Let's begin with a tyrosine, whose ring offers both a greasy face and a hydrogen-bonding tip. It sits on a helix near the C-terminus of our target, an antitoxin SocA-like Panacea domain-containing protein from Bifidobacteriaceae.

Here is the target: MTTSLDIAAWLVSHHGNNASLSNLSLNKLCYFAQVTALSTDGKTLFDDDIQAWEYGPVCPAVYHAYKHYGRLPVRAPESHVPTLSERENRIMEKTWEKYGWLSPFDLVRLSHRKGCAWSKTYKAGENATISPQLILDSDDVKGFDASATFAHAVIETKARYSNTLRLLEDS

And here is the starting minibinder: MSIKEIKEKLKDILKNDEDYSPEEVLELAKMFLDILEEAKTPEEKSALIKKNGAKDIKKIMKKVFFDFS

Structure prediction before any mutation:
Amino acid sequence: MTTSLDIAAWLVSHHGNNASLSNLSLNKLCYFAQVTALSTDGKTLFDDDIQAWEYGPVCPAVYHAYKHYGRLPVRAPESHVPTLSERENRIMEKTWEKYGWLSPFDLVRLSHRKGCAWSKTYKAGENATISPQLILDSDDVKGFDASATFAHAVIETKARYSNTLRLLEDS
Amino acid sequence: MSIKEIKEKLKDILKNDEDYSPEEVLELAKMFLDILEEAKTPEEKSALIKKNGAKDIKKIMKKVFFDFS
Repeated sequence: MTTSLDIAAWLVSHHGNNASLSNLSLNKLCYFAQVTALSTDGKTLFDDDIQAWEYGPVCPAVYHAYKHYGRLPVRAPESHVPTLSERENRIMEKTWEKYGWLSPFDLVRLSHRKGCAWSKTYKAGENATISPQLILDSDDVKGFDASATFAHAVIETKARYSNTLRLLEDS
Repeated sequence: MSIKEIKEKLKDILKNDEDYSPEEVLELAKMFLDILEEAKTPEEKSALIKKNGAKDIKKIMKKVFFDFS
């Protein structure tokens, strides 16, 4: 059975060189991988605990494995890198396409939306479990407006000023 | 806001990034770029870039737009 640590190791192995992954972003991406699995076929990707912490959903196993990086980019997997099934690969491809380009700010903001599982679970001073059924019944499974993200604003601005940015860089 | 004030804030972000929201950083970067784009000719634009494109300014623009924190 694939674990949350397996998913984190897979993300670092496959995307850690091209994206700046941190303990924070890994935890959110593991959460959104579970959301993607539940949205796709109603089945979990992993059975490990997901908890509602102040800065969003956390897989405690992943948090503890990667916490020694602090805020710095994760440079290597902290556990065995799995071979994923065909189903699991499709879920991870969908997850990365939908969420992998988002900033850490976007990932936290998305998880905190009203009607999402975190918002229905979170209580200060508690690390309450976010159940798979709660995720299925939440707005997490309904997606989000990609054009309303901070990552989109940066991409749009970069495109708008691309010539000036190039000239500035070369000067 | 003057270009001098915008540049000072952009340089401050390099030292004190926690004092600025992501939205504030992007807005300051856009204001700076807008001023550079007021140039009417390529020659004027090149001159503005040389005058205002110090190493610290290039560093923060690279951070905001090109694969960085």

Every structure and outcome we'll discuss was computed, so treat them as plausible predictions that no experiment has checked.

That tyrosine was the target's Tyr161. The binder's helix 2 lay across it and stretched back to the target's Phe150 and Phe105, while binder helices 3 and 4 met the target's Leu167 and Leu168. Each new design added several swaps to the best one so far, which I'll call the working design.

## Design 1

L26Y+D34S+L36K+F66K was predicted to weaken binding to the target sharply. The model could not place this binder reliably, so we have only the old contacts to reason from. The binder's Leu26 had nestled among the target's Phe150, Ala153, Val154 and Thr157, and binder Asp34 had hydrogen-bonded to Tyr161. Crowding the first site or losing that bond may have hurt, as may trading two hydrophobic contacts for lysines.

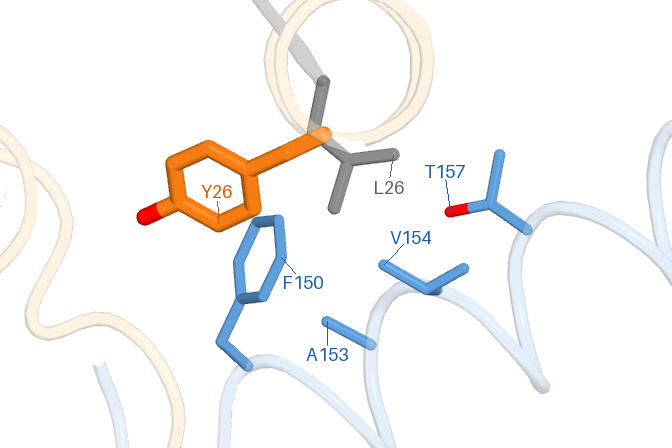
L26Y beside the target's Phe150, Ala153, Val154 and Thr157, with the old side chain gray, the new one orange and target residues blue. Only one of the repeated predictions is pictured each time, with dashes for its possible hydrogen bonds; a bond that most other predictions lack is treated as absent in the text.

## Design 2

E23F+L33M+D34I+E37L greatly weakened modelled binding. On binder helix 2, Phe23 and Met33 both reached more of the target. But Ile34 could not hydrogen-bond to the target's Tyr161, and Leu37 gave up a salt bridge to its Arg160 and a hydrogen bond to its Thr164. The extra greasy contact apparently did not pay for those polar partners.

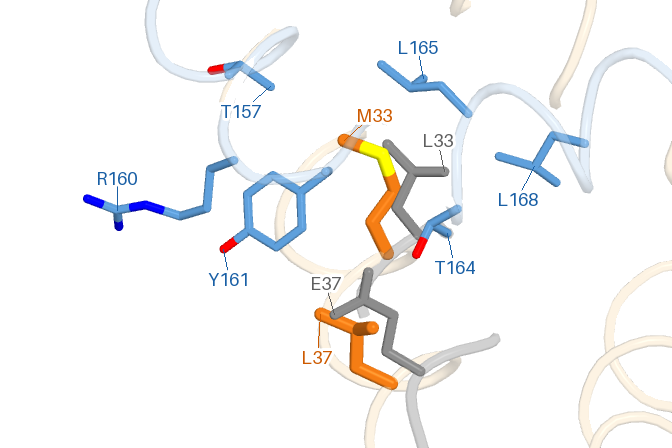
L33M and E37L near the target's Arg160, Tyr161, Thr164 and Leu165.

## Design 3

Next we have L26T+L33Q+G53A, which appeared in the model to impair binding severely. No dependable pose emerged. The binder's Leu26 had covered the patch around target Phe150, and its Leu33 had rested against target Tyr161 and Leu165. Making both polar plausibly cost hydrophobic burial, though the loop swap at 53 may have contributed.

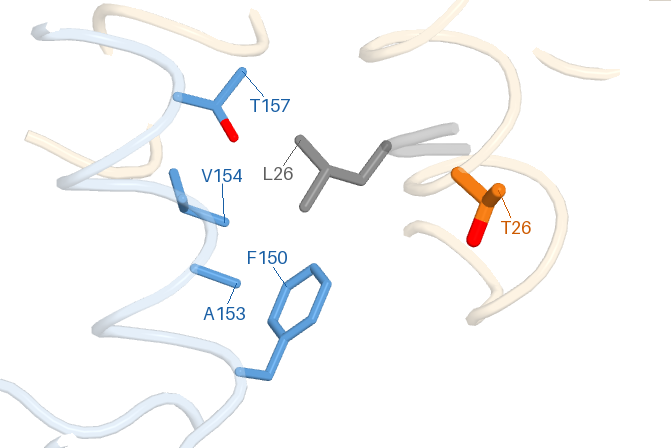
L26T, laid onto the earlier pose, by the target's Phe150, Ala153, Val154 and Thr157.

## Design 4

With D34E+F68Q+S69Q, predicted engagement of the target intensified. The binder's Glu34 kept the hydrogen bond to target Tyr161. At the binder's tail, previously without steady contact, Gln68 grazed the target near Ser20 and Gln69 hydrogen-bonded to the backbone of target Gly100 and Leu102. That new attachment may have outweighed the loss of binder Glu37's salt bridge to Arg160. This became the working design.

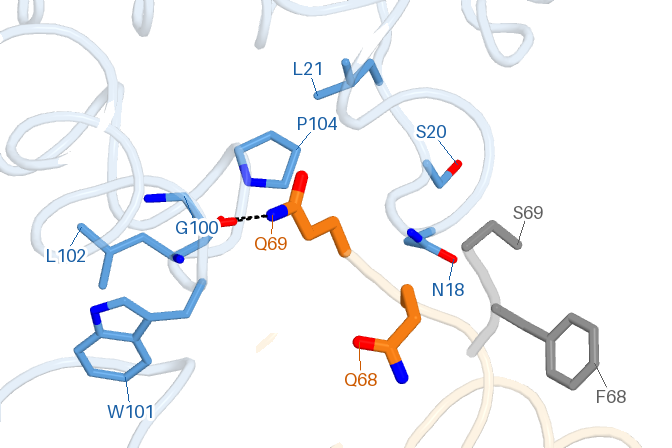
S69Q and F68Q, with the old binder laid onto the new pose, near the target's Ser20, Gly100 and Leu102.

## Design 5

E23F+L28I+F65E+Q68M strengthened binding to the target in the prediction. The binder's Phe23 gave up a salt bridge to target Arg109 but spread over Phe105, Arg109, Thr149 and Phe150. On binder helix 4, Met68 settled against the target's Phe150, Ala151 and Val154, while Glu65 traded the old ring's contacts for a salt bridge to target Lys158. Binder Ile28 made no lasting contact.

The pose also shifted, and binder Glu34 picked up a salt bridge to target Arg160. Better cover around Phe150 and well-matched charges could explain the gain, but we cannot credit any one swap. All four went into the working design.

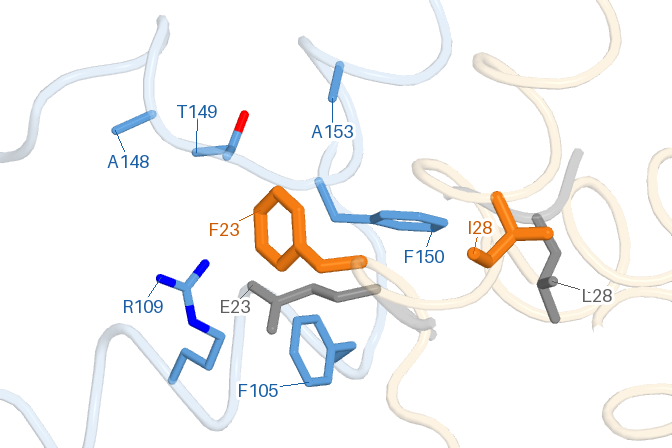
E23F and L28I, shown with the target's Phe105, Arg109, Thr149 and Phe150.

## Design 6

K45E+S46D+A54F+K58Y was expected to weaken binding badly. The model found no convincing arrangement. The binder's Lys45, on helix 3, had hydrogen-bonded to target Thr164, and its Lys58, on helix 4, to the backbone of target Ser171. New acids and bulky rings may have suited this end of the target poorly, and we stayed with design 5.

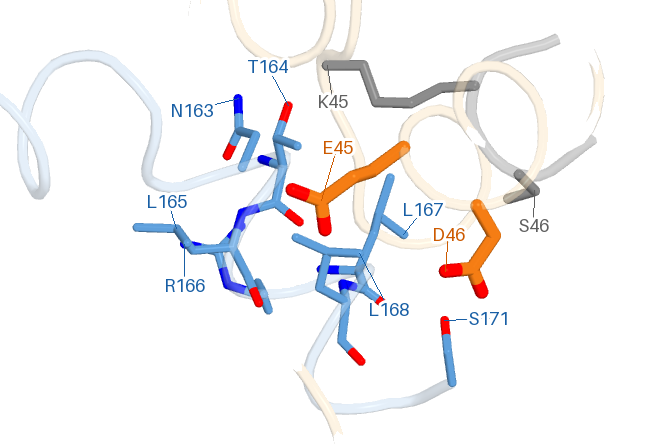
K45E and S46D, laid onto the earlier pose, near the target's Thr164, Leu167 and Leu168.

## Design 7

What we modelled here was K30Y+K45R+I49V+Q69E, and it appeared to impair binding heavily. The binder's placement was uncertain. Its Lys30 had lain along target Thr157 and Tyr161, and its Ile49 against target Leu167 and Leu168. A ring at 30 might crowd, and valine at 49 might fall short, but the cause remained unclear.

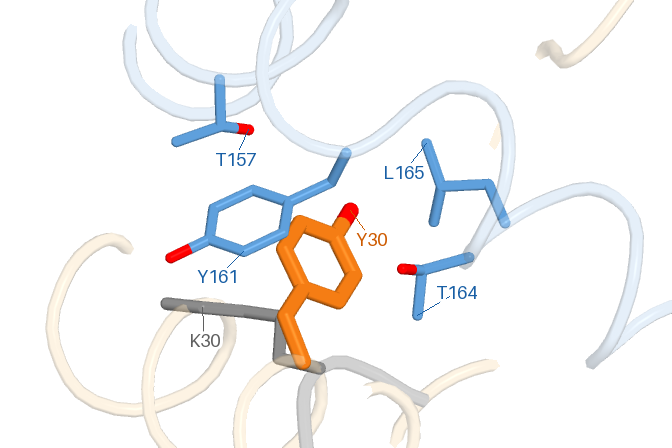
K30Y beside the target's Thr157 and Tyr161.

## Design 8

Computed engagement by the L33Y+I49K+I57Y variant waned steeply. There was no trustworthy pose to inspect. The binder's Leu33, Ile49 and Ile57 had together covered the target's Leu165, Leu167 and Leu168, and two bulky tyrosines and a charge probably fitted that greasy surface poorly.

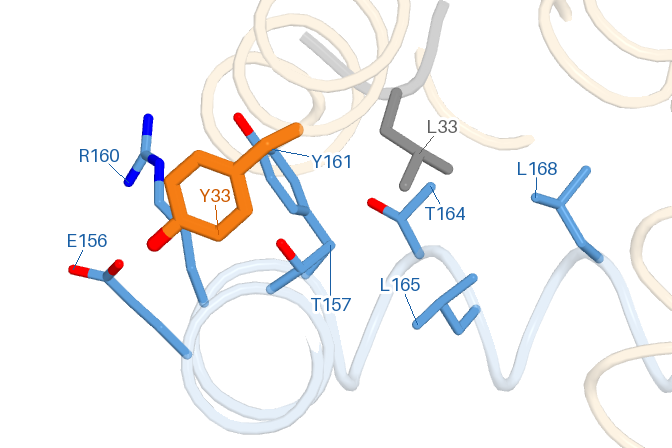
L33Y, laid onto the earlier pose, near the target's Tyr161, Thr164 and Leu165.

## Design 9

K30N+L36F+E37G+M68E was predicted to weaken binding to the target by a wide margin. The model settled on no clear complex. Glycine removed the binder side chain that had hydrogen-bonded to target Thr164, and it tends to loosen a helix. Glu68 also put a charge where the binder's methionine had met target Phe150 and Val154. Either could have mattered.

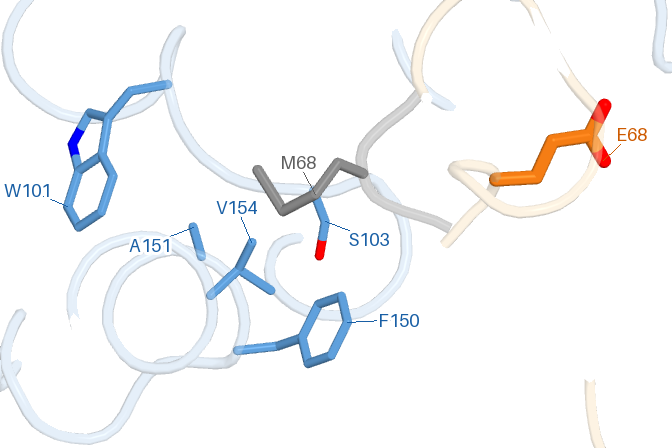
M68E, laid onto the earlier pose, by the target's Phe150, Ala151 and Val154.

## Design 10

K30Q+P42M+V64I had essentially no effect on predicted binding. The binder's Gln30 exchanged lysine's contacts with target Thr157 and Tyr161 for a hydrogen bond to Thr157. Binder Met42 reached target Leu167, and Ile64 touched target Val154 just as valine had. These looked like even trades, and none was carried forward.

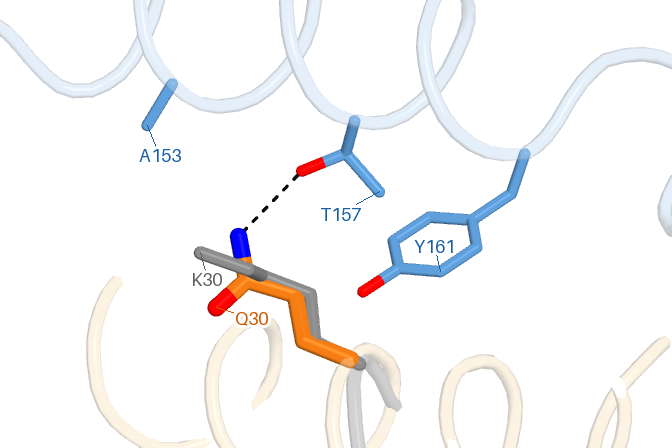
K30Q beside the target's Ala153, Thr157 and Tyr161.

## Design 11

Here the model took on L33V+E37G+M61F+Q69V, which appeared to impair binding greatly. The binder's shorter Val33 no longer reached target Leu165, although Phe61 still did. Binder Gly37 lost the hydrogen bond to target Thr164, Val69 left target Ser20, and Glu34's bridge to Arg160 disappeared. A thinner grip around Tyr161 seemed a likely cause.

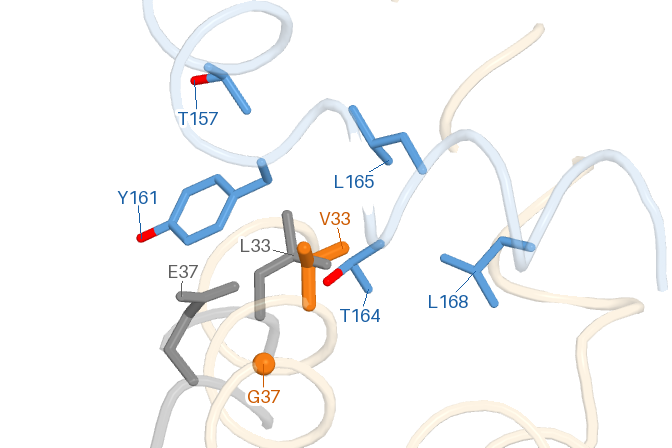
L33V and E37G near the target's Tyr161, Thr164 and Leu165.

## Design 12

With L26N+L36M+E65D, modelled engagement fell away markedly. The binder's Asn26 hydrogen-bonded to target Thr157 and the Ala153 backbone, but abandoned Phe150 and Val154. Binder Met36 lost target Leu168, while Asp65 kept the bridge to Lys158. The new hydrogen bonds seemed a poor substitute for hydrophobic cover.

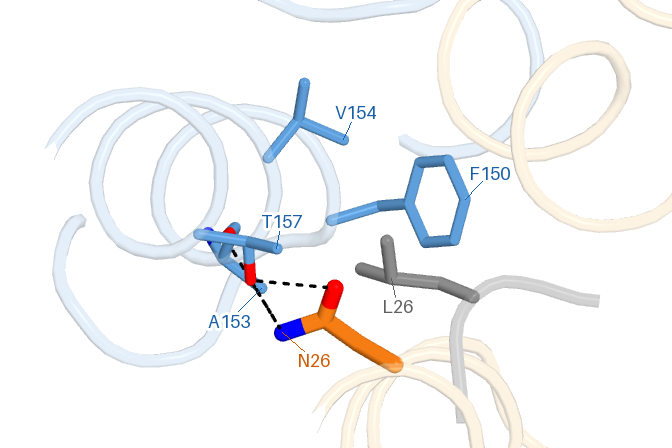
L26N among the target's Phe150, Ala153, Val154 and Thr157.

## Design 13

P22I+L26A+K58R+D67S substantially weakened computed binding to the target. The binder's Ile22 and Ser67 kept the old contacts, and Arg58 added hydrogen bonds at target Leu168 and Ser171. Binder Ala26, however, only brushed target Phe150, and Glu34 lost its bridge to Arg160. Emptying the leucine's site was the likeliest cost.

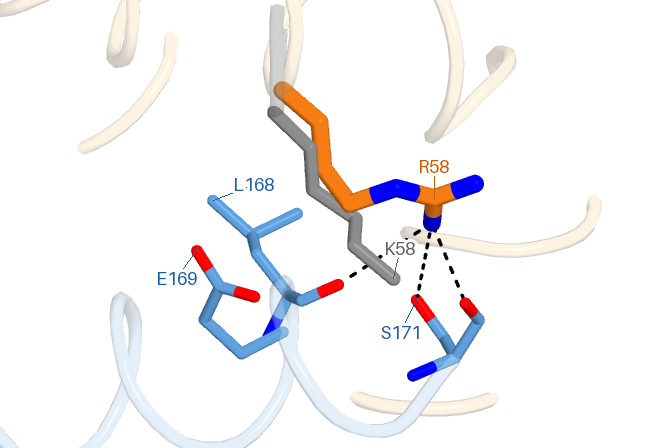
K58R beside the target's Leu168, Glu169 and Ser171.

## Design 14

F23E+A54S+E65W was expected to weaken binding considerably. The binder's Glu23 regained the bridge to target Arg109 but lost Thr149 and Phe150. Binder Trp65 lay broadly along the target helix at the price of the Lys158 salt bridge, and Ser54 made no steady contact. This largely reversed the chemistry of two swaps from design 5, suggesting that at least one had mattered.

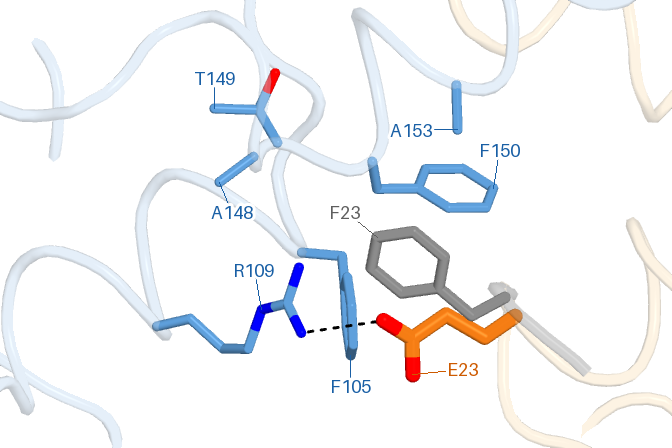
F23E near the target's Phe105, Arg109, Thr149 and Phe150.

## Design 15

The model's next case was L26Y+E34R+E65K, and it appeared to impair binding strongly. The binder's Tyr26 kept leucine's partners and added hydrogen bonds, but its neighbor Phe23 lost target Phe105, Arg109 and Thr149. Binder Arg34 and Lys65 forfeited the salt bridges to target Arg160 and Lys158, probably repelled by the like charges.

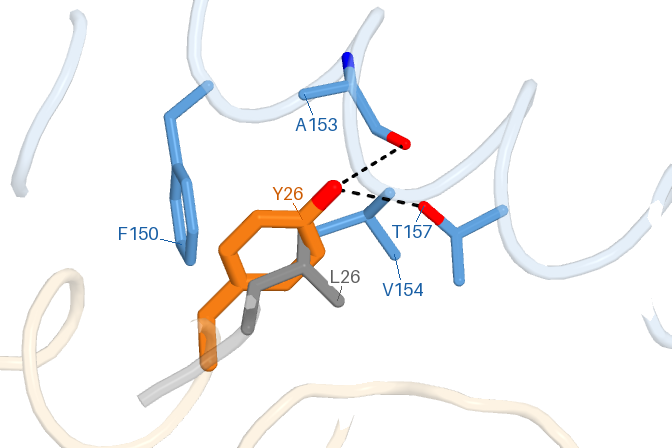
L26Y among the target's Phe150, Ala153, Val154 and Thr157.

## Design 16

Predicted engagement by the F23L+L26F+L36M variant dropped sharply. The binder's Leu23 held only target Phe105, and Met36 scarcely reached target Thr164. Binder Phe26 kept leucine's partners, yet Glu34 lost its bonds to target Arg160 and Tyr161. Perhaps the larger ring nudged helix 2 out of place.

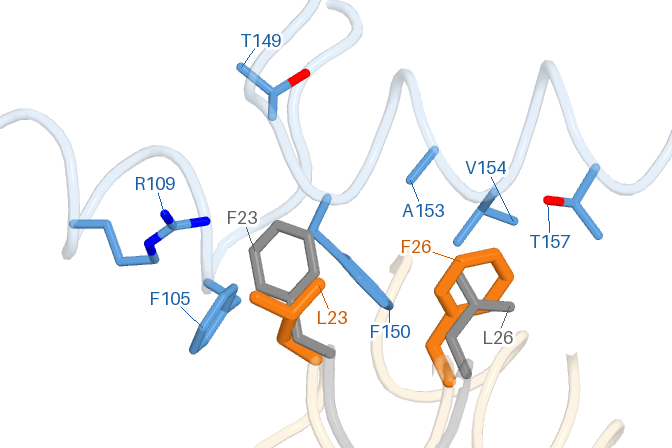
L26F and F23L near the target's Phe105, Phe150, Val154 and Thr157.

## What this target wants

The best overall was design 5, with a confidently modelled interface and better predicted binding than the start. It carried E23F+L28I+D34E+F65E+F68M+S69Q.

Here is its sequence: MSIKEIKEKLKDILKNDEDYSPFEVLEIAKMFLEILEEAKTPEEKSALIKKNGAKDIKKIMKKVEFDMQ

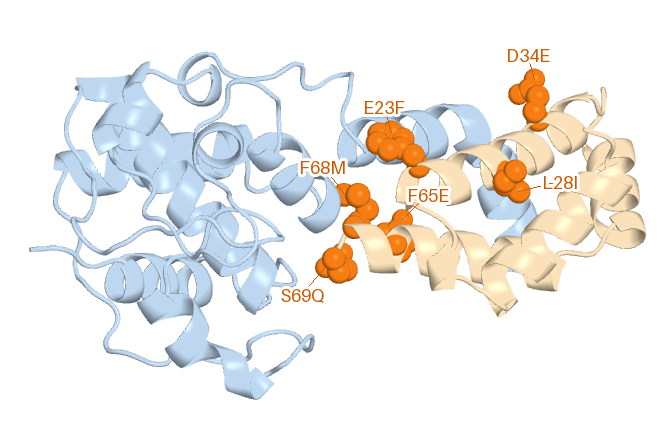
The whole final complex, with the target pale blue, the binder pale orange and side chains that differ from the start as orange spheres.

Because swaps always came in groups, take these lessons as tendencies. The predictions favored hydrophobic cover around the target's Phe150, supplied by the binder's Phe23, Leu26 and Met68. Every design replacing Leu26 fared far worse, whether the substitute was smaller, polar or aromatic. Farther along, they favored the binder's Leu33, Leu36, Ile49 and Ile57 against the surface running from target Tyr161 to Leu168.

Beside that greasy strip, the predictions favored glutamates: binder Glu34 for target Arg160 and Tyr161, Glu37 for Thr164, and Glu65 for Lys158. The binder's Lys45 and Lys58 supplied hydrogen bonds near the target's C-terminus, while positions 30, 42 and 64 tolerated the changes made together in design 10.

What the predictions argued against was positive charge facing the target's Lys158 and Arg160, glycine at binder position 37, and added charge or bulk where the binder's leucines and isoleucines already fitted. Extra contacts alone were no guarantee of better predicted binding.